The target is an Entamoeba leucine-rich repeat protein of the BspA family, or possibly one domain of it. Its binding site combines nonpolar helix residues with loops rich in aromatic rings, and a 63-residue minibinder meets it mainly through its second and third helices. Every structure here, and every verdict on whether binding rises, falls or holds, comes from computation rather than measurement.

Target sequence: MQLGYNEIMIVSKYFEDINDFINLEMGVKRFQGNMERFHFNPIPLNQYSRKLFPNIETFHIYNEEDKIFKEGRIFKYVIWYDVSYSKYLEEKEEMNEYKNIEYTKYDRKKYGNTIPIEVNSLGINCFYECTSLQTINIPTSVIEIGDWCFYKCSSLISINIPSSITSFGHQGKEKNDMKNMKRNNKEVRK

Starting binder: MTREEEYIEAAERLKKYLEENPGISSDFRELVEGFIKALENPQRYPPEILEANYELGQLVLSQ

The two are predicted to dock like this:
């Protein structure tokens, strides 16, 4: 595919008058033809770009404000923006794949201290001031822990930080609360 | 040069394209801006999405 476009570019540089018309026709068709082979949208779509991707079977929703197209052969939706666990439970459908499910402080108060395996992140303050919490299991699906998530968990004996974590928010300098943190069954100090 | 560095470089070239072509339609500008946004975040998306945006971005730059 790339070779075809490069070849057209080279030709257009040497044949200005007649080939300007030919290059426009070939450029438009090649551009349209490349988009028709995608069975997913690689960008958010609008009314213009939706027509350029006629063969979508999986629709990716990158941001909450994205326009959603529910037409044709689309049988799967992939949601990339953060969705709270409670909102996920209310809105989940077989067709929807959620890439970033967040366990919020509200979710923890409503559903408890056992973090569901669907969760990908712990929100800001999620376990803030959970003074009676002694242990917690963080599923390996979690890749991010928000600011102050375990701040003032004064009874926490140990915490295993999964190796999957790529982002660990600010937790402050209360050494006793952080003394017993572990990464991959090793203690972590902050 | 790593592939992620190539994605970021392509995003910069597309930004220059937009600056140099203020007369393009708002629809086409938005399309190109979508490619740029994806290519600037190579750690956020799987290679399939990044590569698609890279290929379409190269098509824009080849015009």
């Amino acid at each position: 595919m790339q070779l075809g476009y490069n070849e057209i570019m080279i030709v257009s540089k040497y044949f200005e008058d007649i080939n300007d018309f030919i290059n426009l026709e070939m450029g438009v068709k090649r551009f349209q033809g490349n988009m028709e082979r995608f069975h997913f949208n690689p960008i958010p779509l609008n009314q213009y770009s939706r027509k350029l991707f006629p063969n979508i079977e999986t629709f990716h929703i990158y941001n909450e404000e994205d326009k959603i197209f529910k037409e044709g052969r689309i049988f799967k939706y992939v949601i990339w923006y953060d969705v709270s666990y409670s909102k996920y439970l209310e809105e989940k459908e077989e067709m929807n794949e959620y890439k970033n499910i967040e366990y919020t402080k509200y979710d923890r108060k409503k559903y408890g201290n056992t973090i569901p395996i669907e969760v990908n992140s712990l929100g800001i303050n999620c376990f803030y001031e959970c003074t009676s919490l002694q242990t917690i299991n963080i599923p390996t699906s979690v890749i991010e822990i928000g600011d102050w998530c375990f701040y003032k968990c004064s009874s926490l004996i140990s915490i295993n930080i999964p190796s999957s974590i790529t982002s660990f928010g600010h937790q402050g300098k209360e050494k006793n609360d952080m003394k017993n943190m572990k990464r991959n069954n090793k203690e972590v100090r902050k | 040069m790593t592939r992620e560095e190539e994605y970021i470089e392509a995003a910069e070239r597309l930004k220059k394209y937009l600056e140099e072509n203020p007369g393009i339609s708002s629809d086409f500008r938005e399309l190109v801006e979508g490619f740029i946004k994806a290519l600037e975040n190579p750690q956020r998306y799987p290679p399939e999405i990044l590569e698609a945006n890279y290929e379409l971005g190269q098509l824009v730059l080849s015009q």

All swaps are in the binder, and each mutant is compared with the working design, the best one so far.

## Glu55Ala and Leu59Ile

In what direction, if any, do Glu55Ala and Leu59Ile move predicted binding? Sharply downward. In the working design, Glu55 forms a salt bridge with target Arg37, and Leu59 rests on target Phe31. Alanine cannot pair with a charge, and isoleucine branches closer to the backbone than leucine. Either could matter, but the mutant cannot be placed reliably on the target.

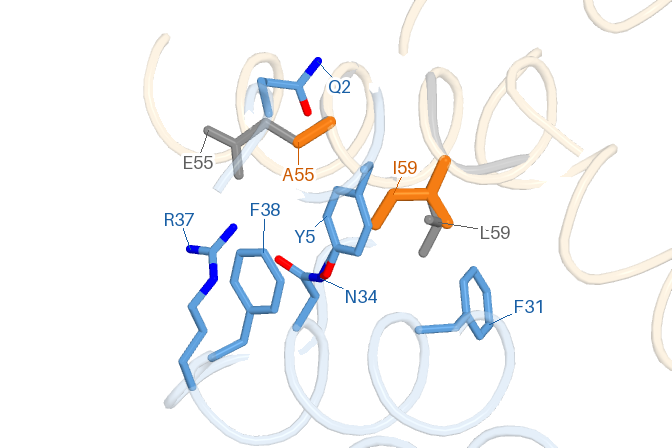
Glu55Ala and Leu59Ile near target Phe31 and Arg37, overlaid on the earlier pose, with old side chains gray, new ones orange and target residues blue. These views use one predicted model apiece and draw its polar contacts as dashes; a bond that most other predictions lack is treated as absent in the text.

## Lys37Tyr and Glu48Ala

Is the target predicted to be bound less tightly after Lys37Tyr and Glu48Ala? Yes, less tightly. Lys37 only grazes target Asn63, while Glu48 lies against target Phe40. Neither replacement keeps a steady contact. Alanine is probably too short to cover the ring, though the tyrosine may share the blame.

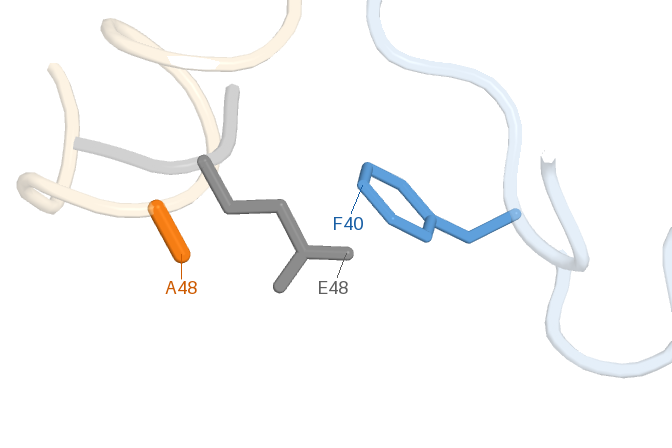
Glu48Ala beside target Phe40.

## Leu31Glu and Glu48Val

How do Leu31Glu and Glu48Val alter the modelled interaction? It is greatly diminished, and no dependable pose emerges. Leu31 sits among target Phe31, Met35, Ile43 and Leu52, an oily patch where burying a carboxylate should be costly. Valine also shortens the side chain facing target Phe40.

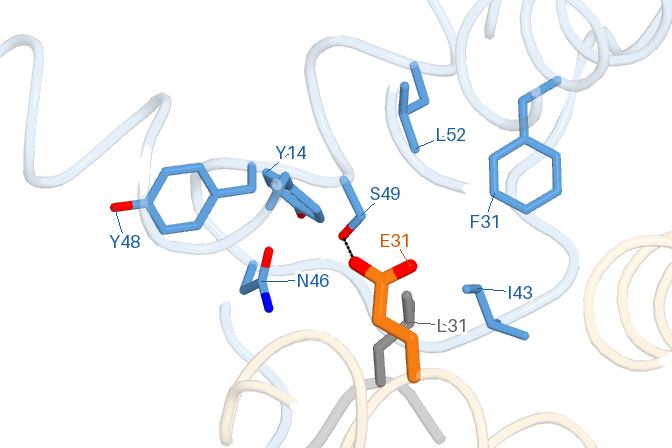
Leu31Glu among target Phe31, Ile43 and Leu52.

## Asn53Val and Gln58Asn

What do Asn53Val and Gln58Asn do to predicted binding? They weaken it, leaving the binder's placement uncertain. Asn53 touches target Pro42 and hydrogen-bonds to its backbone, a bond valine's side chain cannot make. Gln58 has no regular partner on the target, so position 53 is the likelier cause.

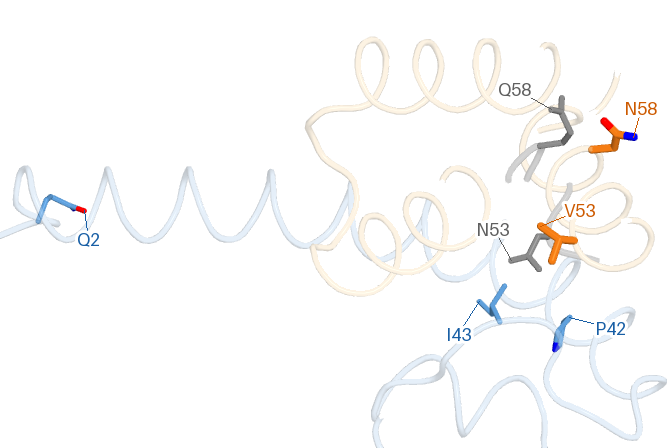
Asn53Val and Gln58Asn, with target Gln2, Pro42 and Ile43.

## Asp27Lys and Phe35Ile

Which way, if at all, do Asp27Lys and Phe35Ile shift computed binding? Downward. On helix 2 of the working design, Asp27 lies against target Tyr48 and Phe35 against target Ile43. One swap reverses a charge and the other removes a broad ring. With no trustworthy pose for the mutant, their effects cannot be separated.

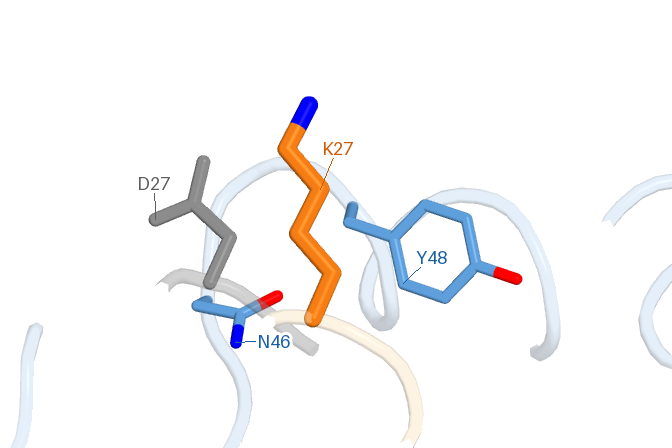
Asp27Lys near target Asn46 and Tyr48.

## Leu31Lys and Leu56Val

Is a looser hold expected after Leu31Lys and Leu56Val? Yes, far looser, with no convincing pose. Lysine brings a charge to the oily patch around Leu31, and valine shortens Leu56, which reaches target Met35, Phe38 and Phe53. Both charges at position 31 have now fared badly, suggesting a need for a nonpolar residue, although each came with a second swap.

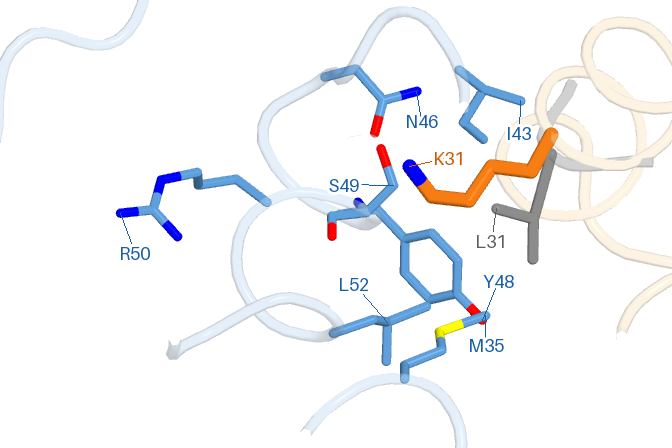
Leu31Lys overlaid on the earlier pose, near target Met35, Ile43 and Leu52.

## Asp27Met and Ser62Phe

How do Asp27Met and Ser62Phe change the predicted interaction? It is enhanced, and this mutant becomes the working design. Met27 keeps the contact with target Tyr48 and extends to target Leu24, which plausibly suits its flexible, nonpolar chain. Position 62 has no steady contact before or after. Elsewhere, binder Ile49 gains target His60, while binder Leu31 loses target Phe31.

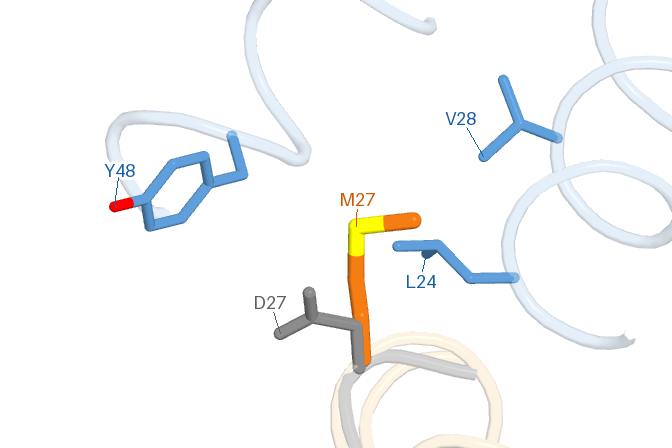
Asp27Met near target Leu24 and Tyr48, with the old binder overlaid on the new pose.

## Met27Asn and Ala38Ile

What do Met27Asn and Ala38Ile do to modelled binding? They strengthen it, and both are carried forward. Asn27 gives up target Leu24 but stays on Tyr48. Ile38 reaches target Tyr62, where alanine had no lasting contact. The pose shifts, and binder Arg44 gains a salt bridge to target Asp82 and a hydrogen bond to the backbone of target Trp80. These new contacts may outweigh the lost one.

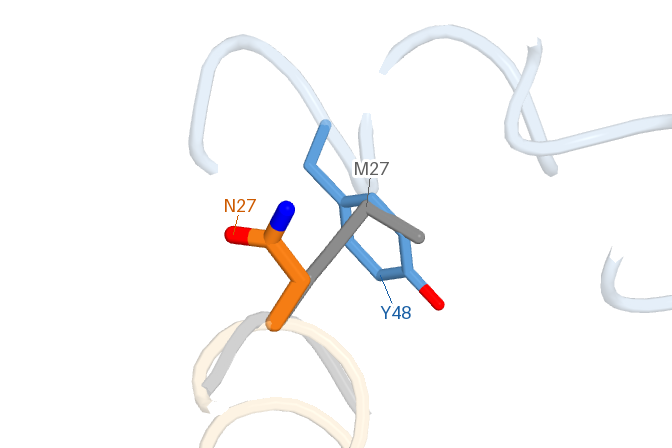
Met27Asn beside target Tyr48, with the old binder overlaid on the new pose.

## Tyr17Phe and Ile38Val

In what direction, if any, do Tyr17Phe and Ile38Val take predicted binding? Steeply downward. Position 17 makes no steady target contact either way. Val38, just one carbon smaller, loses target Tyr62 and merely brushes target Pro42 and Ile43. Binder Arg44 loses its bonds, and binder Tyr45 leaves target Trp80. Isoleucine's reach may hold this region in place, though an effect of Tyr17Phe on the fold remains possible.

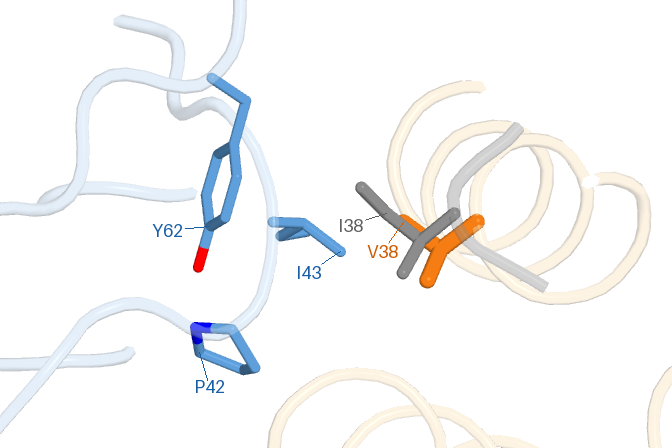
Ile38Val with target Pro42, Ile43 and Tyr62.

## Ala10Met and Asn41Gln

Is the target bound less tightly in the model after Ala10Met and Asn41Gln? No, more tightly, and both swaps join the working design. Position 10 is in helix 1 and position 41 in a loop. Neither has a steady target contact before or after, so the contacts do not explain the gain.

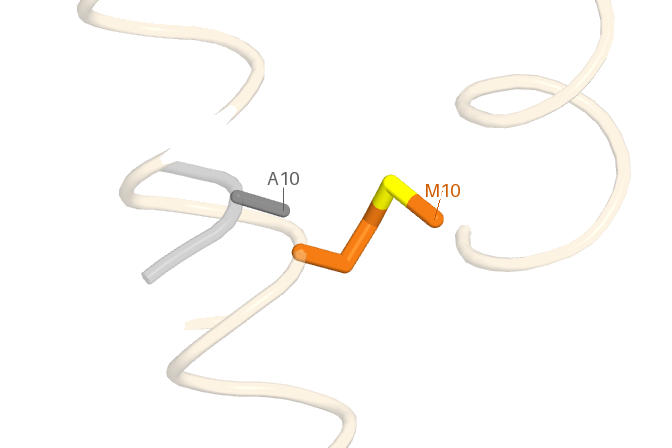
Ala10Met, with no target residue near enough to draw.

## Ser26Glu and Phe28Tyr

How do Ser26Glu and Phe28Tyr affect the computed interaction? They leave it essentially unaltered, so the working design stays. Position 26 remains free of the target. Tyr28 keeps phenylalanine's contact with target Phe31 and adds target Gly27, while binder Leu31 loses target Ile43. The gain and loss may offset each other.

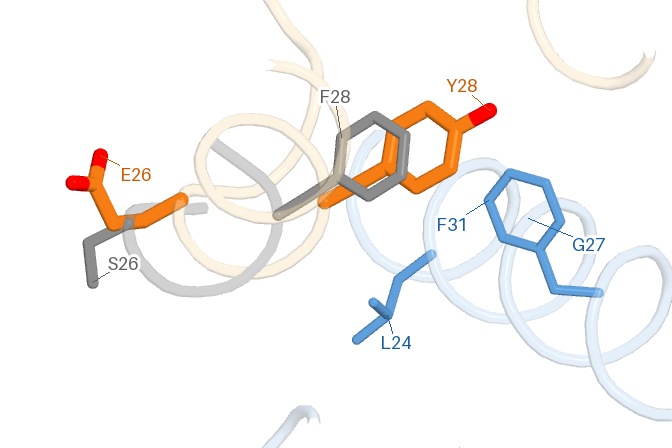
Ser26Glu and Phe28Tyr, with target Leu24, Gly27 and Phe31.

## Gly23Arg and Ile49Phe

What do Gly23Arg and Ile49Phe do to predicted binding? They weaken it severely, and the pose becomes unreliable. Ile49 nestles among target Phe40, His60, Tyr62 and Trp80, where a rigid ring may not fit. Gly23 only skims target Asp20, but replacing a loop glycine could also strain the binder's backbone.

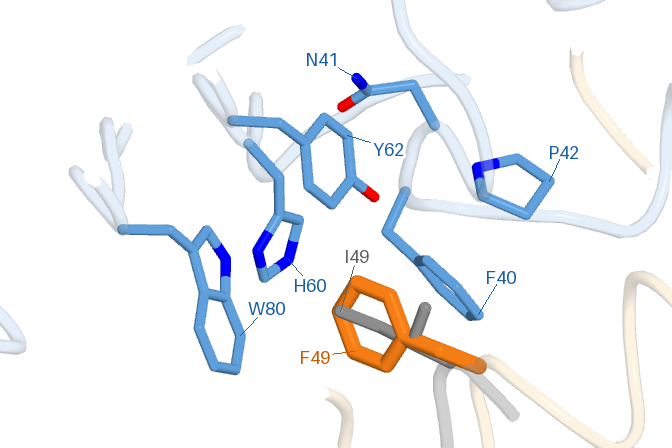
Ile49Phe among target Phe40, His60, Tyr62 and Trp80.

## Phe28Tyr and Phe62Ser

Which way, if at all, do Phe28Tyr and Phe62Ser move modelled binding? Neither way; it stays about level, and the swaps are not kept. This time Tyr28 loses target Phe31, and binder Leu56 loses target Phe53. Ser62 gives up only a faint touch on target Arg30, which suggests that Phe62 contributes little.

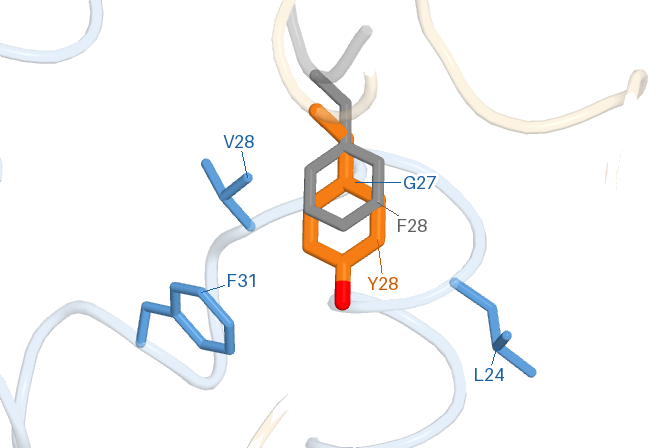
Phe28Tyr near target Gly27 and Phe31.

## Gly34Lys and Arg44Asn

Is binding predicted to be less tight after Gly34Lys and Arg44Asn? Yes, much less tight, and the mutant finds no credible pose. Short, neutral asparagine cannot reproduce Arg44's salt bridge to target Asp82 and may not reach the backbone of target Trp80. Gly34 lies just within touch of target Ile43, so lysine could also crowd the interface.

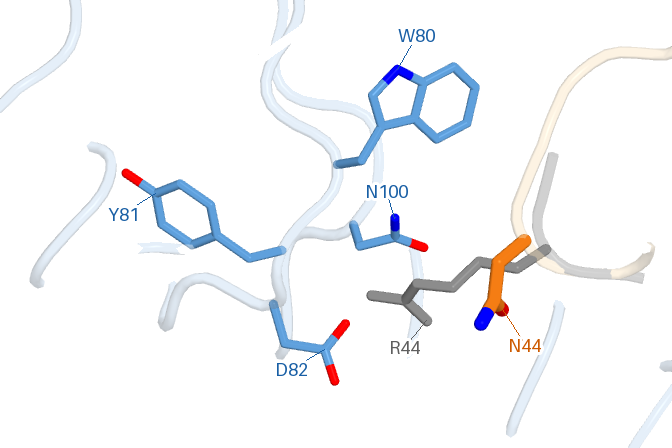
Arg44Asn overlaid on the earlier pose, near target Trp80 and Asp82.

## Ile24Asn and Glu55Ser

How do Ile24Asn and Glu55Ser alter the predicted interaction? It is diminished. Position 24 trades a glancing contact with target Asp20 for one with target Asn23. Ser55 loses the salt bridge to target Arg37, and binder Leu31 slips off target Ile43. Both mutants lacking Glu55 fare worse, consistent with a useful charge pair.

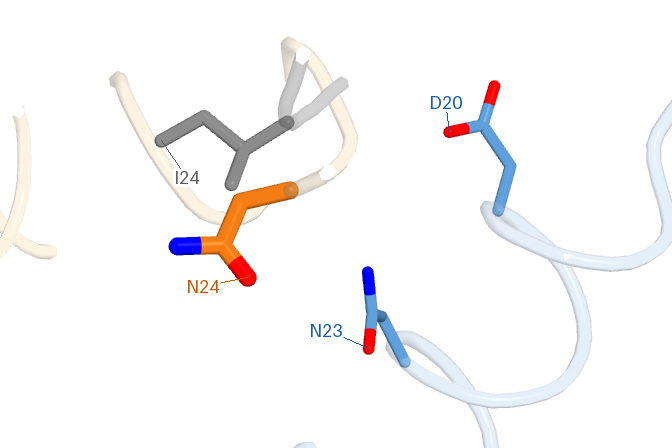
Ile24Asn near target Asp20 and Asn23.

## The design and its target

The best design carries Ala10Met, Asp27Asn, Ala38Ile, Asn41Gln and Ser62Phe. It is predicted to bind far better than the start, with a confidently modelled interface.

Final binder: MTREEEYIEMAERLKKYLEENPGISSNFRELVEGFIKILEQPQRYPPEILEANYELGQLVLFQ

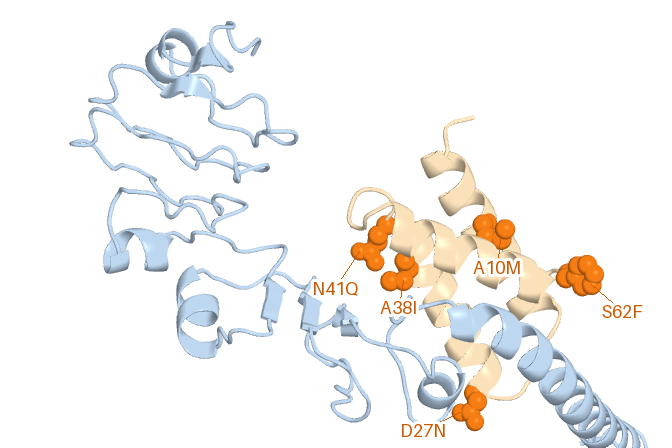
The final complex, with the target pale blue, the binder pale orange and side chains changed from the start as orange spheres.

Because the swaps come in pairs, lessons about single positions are inferences. The predictions favor a nonpolar core: binder Leu31 and Phe35 against target Ile43, and Leu56 and Leu59 against target Phe31 and its neighbors. At the target's aromatic cluster, they favor isoleucine at binder positions 38 and 49, both touching target Tyr62, and a side chain as long as Glu48 over target Phe40.

Around that core, they favor polar partners: binder Arg44 for target Asp82 and the Trp80 backbone, Glu55 for target Arg37, and Asn53 for the target Pro42 backbone. Binder position 27, beside target Tyr48, is uncharged in every improved design, while positions 28 and 62 appear tolerant.

The changes to avoid, on these predictions, are a charge at binder position 31, shorter side chains at 38, 48 or 56, a bulky ring at 49, and the loss of those polar partners. Replacing the binder's glycines at 23 and 34 with long, charged residues also looks risky.